User: The target is the ribosomal protein S18 acetylase RimI from Cohaesibacter gelatinilyticus: MTQFNTNCSVTIGPILRKDWPFLSEVELSAAQLFKDSPYPELASSAACTGDAVEQHFATGGLGWSAKTAEGALAGFIIAHRVGASDLHIDELSVGADYQGQGIGTSLLDHCIKEAKPQSFDALFLTTYSDIAWNGPFYARHGFEIIPTETQPYWLRDIVSREIAAGANTQSRIAMRLDL

The starting design is a 66-residue minibinder: MLSEEEIREARGLYFYHRLIFNKQIKILEARAEKDGTEEAKEAYKKVKEEYKKLQKEFGEFIAAAQ

Here is the predicted structure of the unmutated complex.
């Protein structure tokens, strides 16, 4: 009988240049969760292609990886500074084979831990409120939904651009964590 | 006029917007090819127009900042 509860030991560290070509593969793998969501089209696309990843880091973006003992990339988180002291989480992905093992929590916890000594005031993200697992995951980490009228201007611009790109107007929300 | 930090932040925001558009463009292109409906074709056309507008706006921003 194959052991079904084998935990994958991962190490969290900075995303290295050699990791860049593999981020989209992880993102696509992670996106399989969307097949049974209100947005199944999300399961077949990844944004973290080589050029996009290069530009993220060239503009001072942050990022951390979760790697297995064998060096396989199990997951990643990337974020960029916005405004005076805010950090926006751009993507948090855990490959399908590694989901359900706390790796997403470990990546998010590490991002929060690294942000605090850098004088960031808050973390932000956008997500879909009607995807059953996204909102609760971030809420457990202290993120709260913020209404449009209290969002900083740059965050309203992000949401507006996502809607212009096809995001659902009613269900696309922003969340904030005070650091 | 703008500080290096302000330019770097603007570039970061622009490239995040590119991530959003690139993902959606691929999805809508595939849908337009598979479905062939006028609604699917129009959605694809619209998102490409919005992406070109973003690219133009950012190009103008960078030219003015240099």
């Amino acid at each position: 009988m194959t052991q079904f509860n084998t935990n994958c030991s991962v190490t969290i560290g900075p995303i290295l240049r050699k990791d860049w070509p593999f981020l989209s593969e992880v993102e696509l793998s992670a996106a399989q969760l969307f097949k049974d969501s209100p947005y199944p089209e999300l399961a077949s696309s990844a944004a973290c292609t080589g050029d996009a990843v290069e530009q993220h880091f060239a503009t001072g973006g942050l990022g951390w990886s979760a790697k297995t003992a064998e060096g396989a990339l199990a997951g990643f988180i990337i974020a960029h500074r916005v405004g005076a002291s805010d950090l926006h989480i751009d993507e948090l992905s855990v490959g399908a084979d590694y989901q359900g093992q706390g790796i997403g929590t470990s990546l998010l916890d590490h991002c929060i831990k690294e942000a605090k000594p850098q004088s960031f005031d808050a973390l932000f993200l956008t997500t879909y409120s009607d995807i059953a697992w996204n909102g609760p995951f971030y809420a457990r980490h202290g993120f709260e939904i913020i209404p449009t009228e209290t969002q900083p201007y740059w965050l309203r611009d992000i949401v507006s651009r996502e809607i212009a790109a096809g995001a659902n107007t009613q269900s696309r929300i922003a969340m904030r964590l005070d650091l | 006029m703008l500080s290096e930090e302000e330019i770097r932040e603007a570039r970061g925001l622009y490239f995040y917007h590119r991530l959003i558009f690139n993902k959606q463009i691929k999805i809508l292109e595939a849908r337009a090819e598979k479905d062939g409906t006028e609604e699917a074709k129009e959605a694809y056309k619209k998102v490409k127009e919005e992406y070109k507008k973003l690219q133009k706006e950012f190009g103008e921003f960078i030219a003015a900042a240099q």

How does it sit on the target?

Advisor: The prediction cannot place it with confidence, so it begins as the incumbent without any reliable contacts. All structures and binding changes here are computed, not measured.

User: Summarise what Q24→F, in the binder's first helix, does to binding.

Advisor: Predicted binding is reduced. A polar amide becomes a bulky aromatic ring, but neither version settles on the target, so contacts cannot explain the drop. The starting design stays.

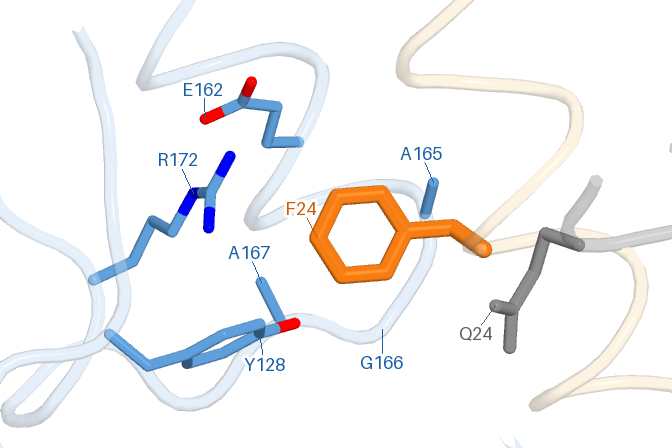
Binder Q24→F near target E162, A165 and G166, with the old side chain gray, the new one orange and target residues blue. Only one of the repeated predictions is pictured each time, with dashes for its possible hydrogen bonds; a bond that most other predictions lack is treated as absent in the text.

User: True or false: L13→R in the first helix, with E50→N in the second, would cost the binder some binding.

Advisor: False; it is predicted to gain binding, and it now takes a definite pose. Binder R13 lies against target W154 and forms a salt bridge with target D157, a natural match for a long, positive side chain. Binder N50 rests on target A164 and hydrogen-bonds to its backbone. The edits arrive together, so they share the credit, and both enter the incumbent.

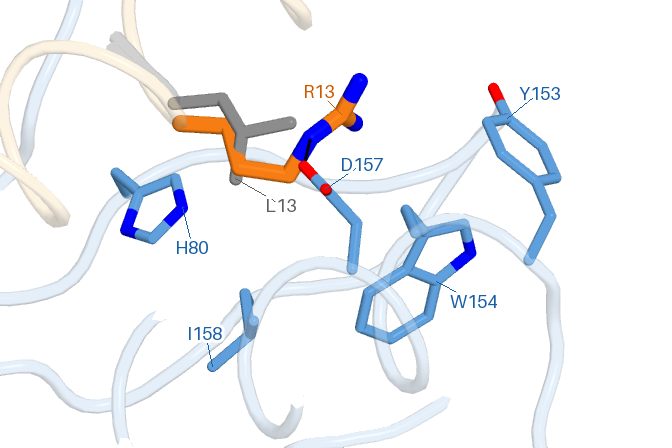
Binder L13→R beside target W154, D157 and I158.

User: Does R13→V make this a better binder?

Advisor: No, a worse one by prediction. Short, uncharged valine gives up target W154 and D157 and only grazes target H80 and V82, probably lacking both the reach and the charge this spot favors. Binder R31 also loses its salt bridge to target E41. R13 stays.

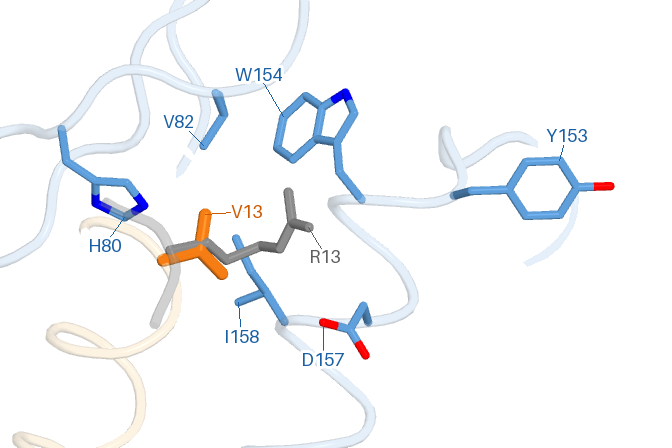
Binder R13→V among target H80, V82, W154 and D157.

User: Does the R13→K variant hold the target more tightly?

Advisor: Seemingly not; its modelled grip loosens and the pose becomes uncertain. Lysine keeps the positive charge, so charge alone appears insufficient. Arginine's flat guanidinium group may be better at lying against target W154 while pairing with target D157.

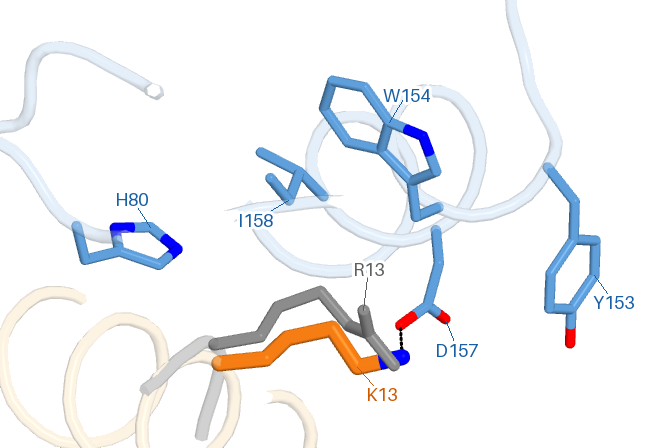
Binder R13→K near target W154 and D157.

User: Would you keep or drop E57→G, in the second helix?

Advisor: Drop it; predicted binding suffers. Binder E57 forms a salt bridge with target R161, whereas glycine makes no lasting contact and tends to destabilize helices. Binder L19 picks up target A52, but binder F21 leaves target R161, and binder K23 loses bonds to target S45 and E91. The missing charge pair is a plausible cause.

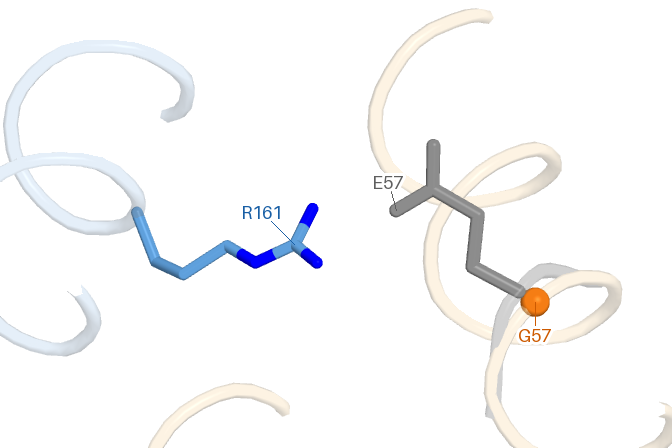
Binder E57→G opposite target R161.

User: What is the binding consequence of E5→Y?

Advisor: Predicted binding is essentially unaltered. Binder E5, early in the first helix, has no stable partner, while tyrosine reaches target A84 in a loop. Meanwhile binder E9 loses a hydrogen bond to the backbone of target G83, and binder K23 its salt bridge to target E91. The new packing brings no net benefit, so E5 stays.

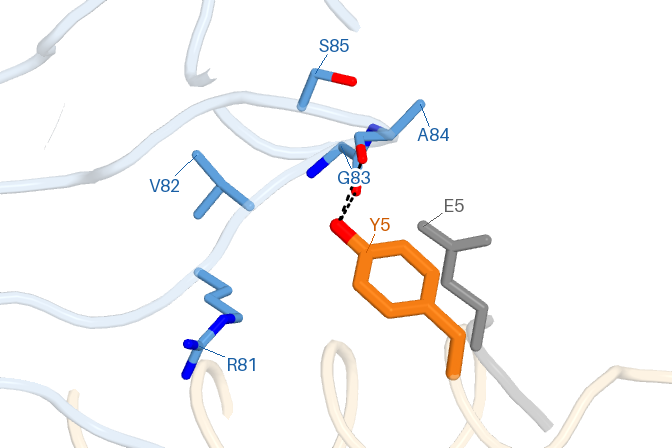
Binder E5→Y beside target G83 and A84.

User: True or false: R13→Y would cost some binding.

Advisor: True; the predicted loss is large, and no dependable pose remains. Tyrosine could in principle stack on target W154, but it cannot form the salt bridge to target D157. With valine and lysine also falling short, this position seems to need arginine's shape and charge together.

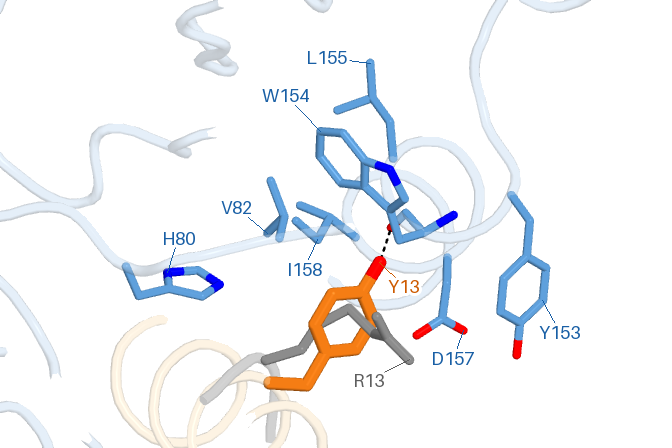
Binder R13→Y near target Y153, W154 and D157.

User: Does R31→S, further along the first helix, improve the binder?

Advisor: No, it is predicted to be about the same. Binder R31 pairs with target E41, while serine finds no regular partner. Binder E9, K23 and K26 also lose polar links to target G83, E91 and A46, respectively. These interactions appear dispensable, perhaps because water readily replaces them. The incumbent keeps R31.

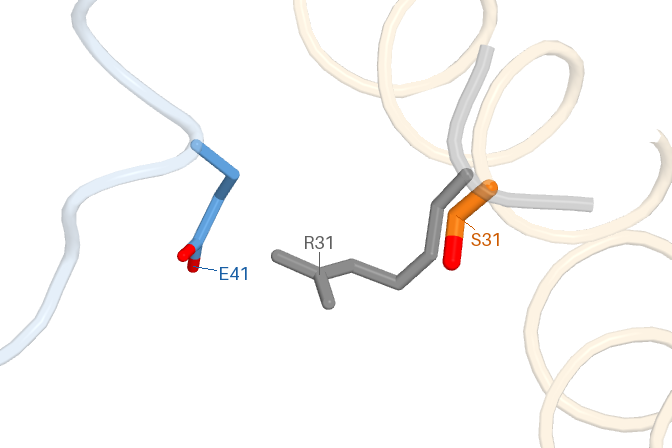
Binder R31→S opposite target E41.

User: Does L19→M, midway along the first helix, tighten the hold?

Advisor: Seemingly yes; the computed grip is far stronger. Leucine packs against target loop residues A47 and C48, and methionine keeps those while extending to target A52. Its longer, unbranched chain probably follows this nonpolar patch more closely. Binder K23 adds packing on target A46, although binder E9, I20 and F21 lose contacts with target G83, E162 and R161, respectively. M19 joins the incumbent.

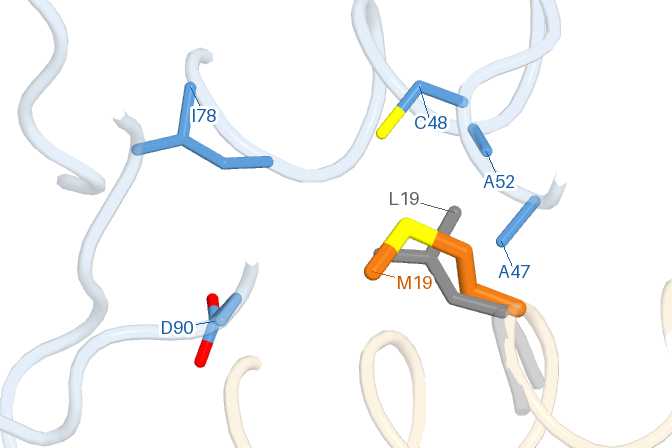
Binder L19→M against target A47, C48 and A52.

User: Keep or drop F15→L, in the same helix?

Advisor: Either way; predicted binding hardly shifts. Both side chains rest on target Q55 and T59, and in the variant binder R11 also meets target T59. A medium-sized hydrophobic group apparently covers this helical surface as well as a ring does. The incumbent retains F15.

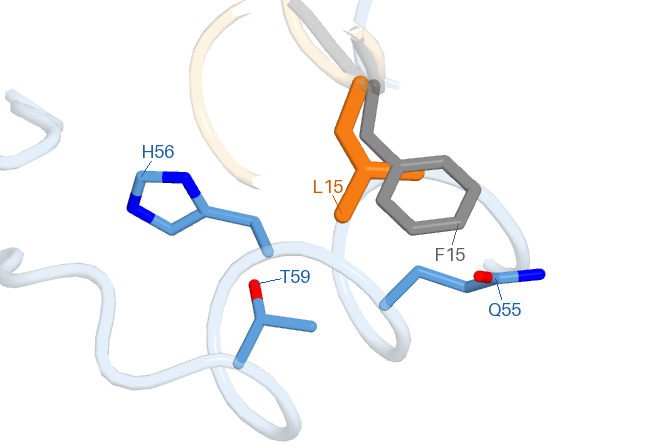
Binder F15→L against target Q55 and T59.

User: Summarise the effect of K23→Q on binding.

Advisor: Binding is expected to stay much the same. Binder K23, in the first helix, forms a salt bridge with target E27 and lies along the target's S45, A46 and A47 loop. Glutamine loses the bridge but keeps that packing and a hydrogen bond with S45, suggesting that covering the loop matters more than charge. Binder F21 regains target R161, while binder Q24 loses its hydrogen bond to target A165. K23 stays.

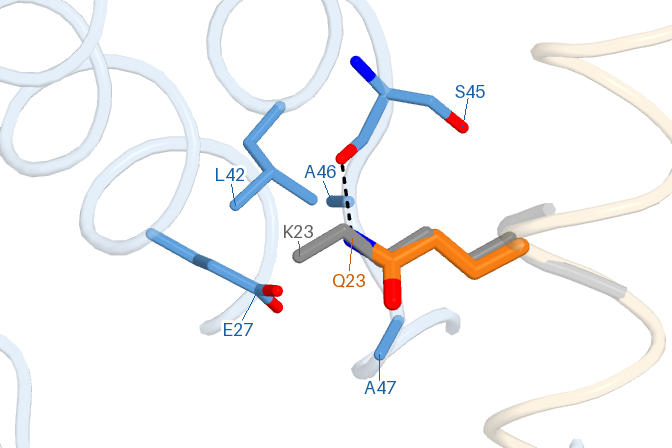
Binder K23→Q beside target E27, S45, A46 and A47.

User: True or false: N50→Y would cost some binding.

Advisor: True; predicted binding falls sharply. Tyrosine still touches target A164 but loses asparagine's hydrogen bond to that backbone. A compact amide seems to suit this spot, where a large ring may put its polar group out of position. N50 stays.

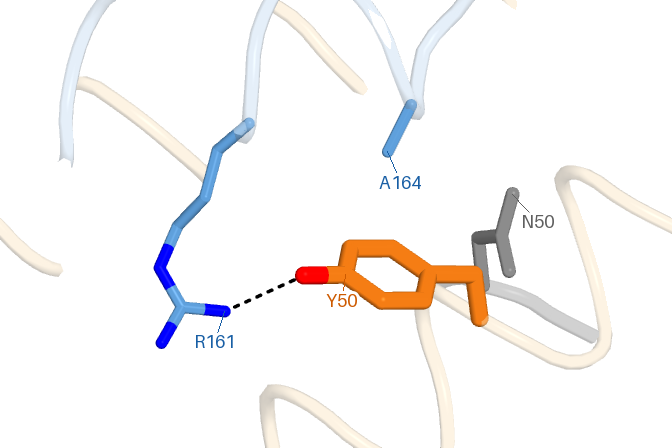
Binder N50→Y near target R161 and A164.

User: Does H17→L, in the first helix, make a better binder?

Advisor: Yes, the prediction says it does. Histidine hydrogen-bonds to target D157 and packs against target D157, I158 and R161, whereas leucine keeps just R161. Binder F21 returns to target R161, and binder M19 leaves target C48. The contacts do not readily explain the gain, though leucine may suit the nonpolar stem of R161 and favors a helix. L17 is carried forward.

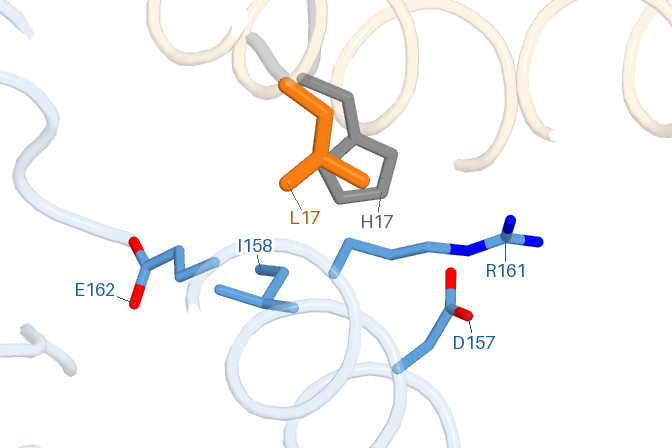
Binder H17→L beside target D157, I158 and R161.

User: Does the variant with E5→Q and Q24→F hold on more tightly?

Advisor: Seemingly not; its modelled grip is far weaker, and its placement is no longer reliable. In the incumbent, binder E5 only brushes target A84, while binder Q24 packs on target A165 and hydrogen-bonds to its backbone. Phenylalanine cannot make that bond and also fared worse in the starting design. That makes it the likelier cause, but this round does not separate the edits. Both are dropped.

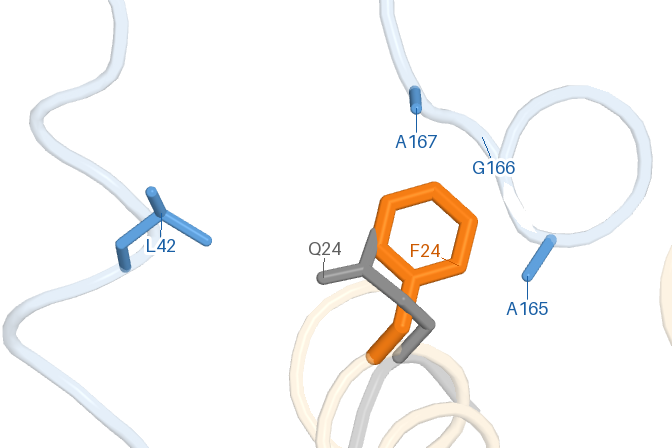
Binder Q24→F near target A165 and G166, with the variant laid onto the earlier design's pose.

User: Would you keep or drop F15→W together with M19→L?

Advisor: Drop them; predicted binding suffers. Tryptophan rests on target Q55 and T59, as phenylalanine does, while leucine trades methionine's contact with target A52 for target A47. Binder Y16 and I20 gain packing on target I158 and E162, respectively, without making up the loss. Undoing the earlier methionine gain is a plausible cause, though tryptophan's share is unknown.

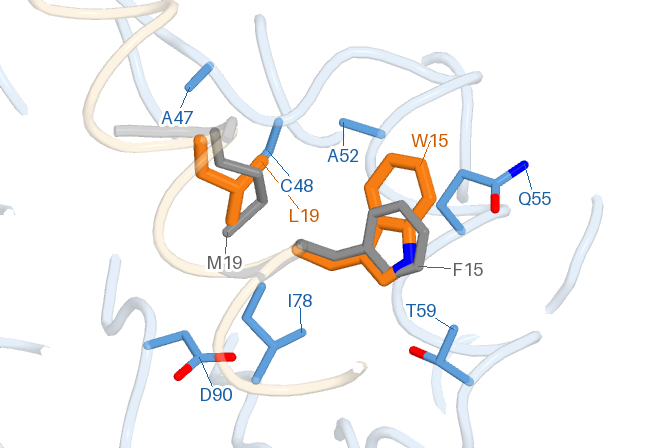
Binder M19→L and F15→W near target A47, A52, Q55 and T59.

User: Which design is best overall, and what does this target want?

Advisor: The best carries L13→R, H17→L, L19→M and E50→N. It has a confident modelled interface and is predicted to bind far better than the start.

Its sequence is: MLSEEEIREARGRYFYLRMIFNKQIKILEARAEKDGTEEAKEAYKKVKENYKKLQKEFGEFIAAAQ

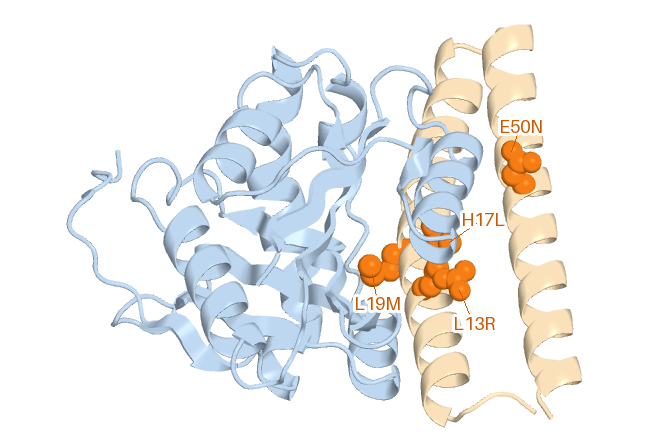
The whole final complex, with the target pale blue, the binder pale orange and side chains that differ from the start as orange spheres.

The predictions favor a binder that grips the target helix running through W154, D157, R161, A164 and A165. That calls for arginine at binder position 13, spanning target W154 and D157, and amides at binder positions 24 and 50, bonding to the backbones of target A165 and A164. Target R161 takes nonpolar packing from binder L17, F21 and L54, plus a salt bridge from binder E57.

Elsewhere, the predictions favor flexible methionine at binder position 19, reaching target A52. Binder Y16, never varied, packs on target H80, H88 and D90 and hydrogen-bonds to target E162. There is more freedom at binder position 15, which accepts phenylalanine or leucine, at 23, which accepts lysine or glutamine, and at 5 and 31, where the single edits change little.

The changes to avoid, on these predictions, are valine, lysine or tyrosine at binder position 13, aromatic rings in place of the amides at 24 and 50, glycine at 57, and a return to histidine at 17 or leucine at 19.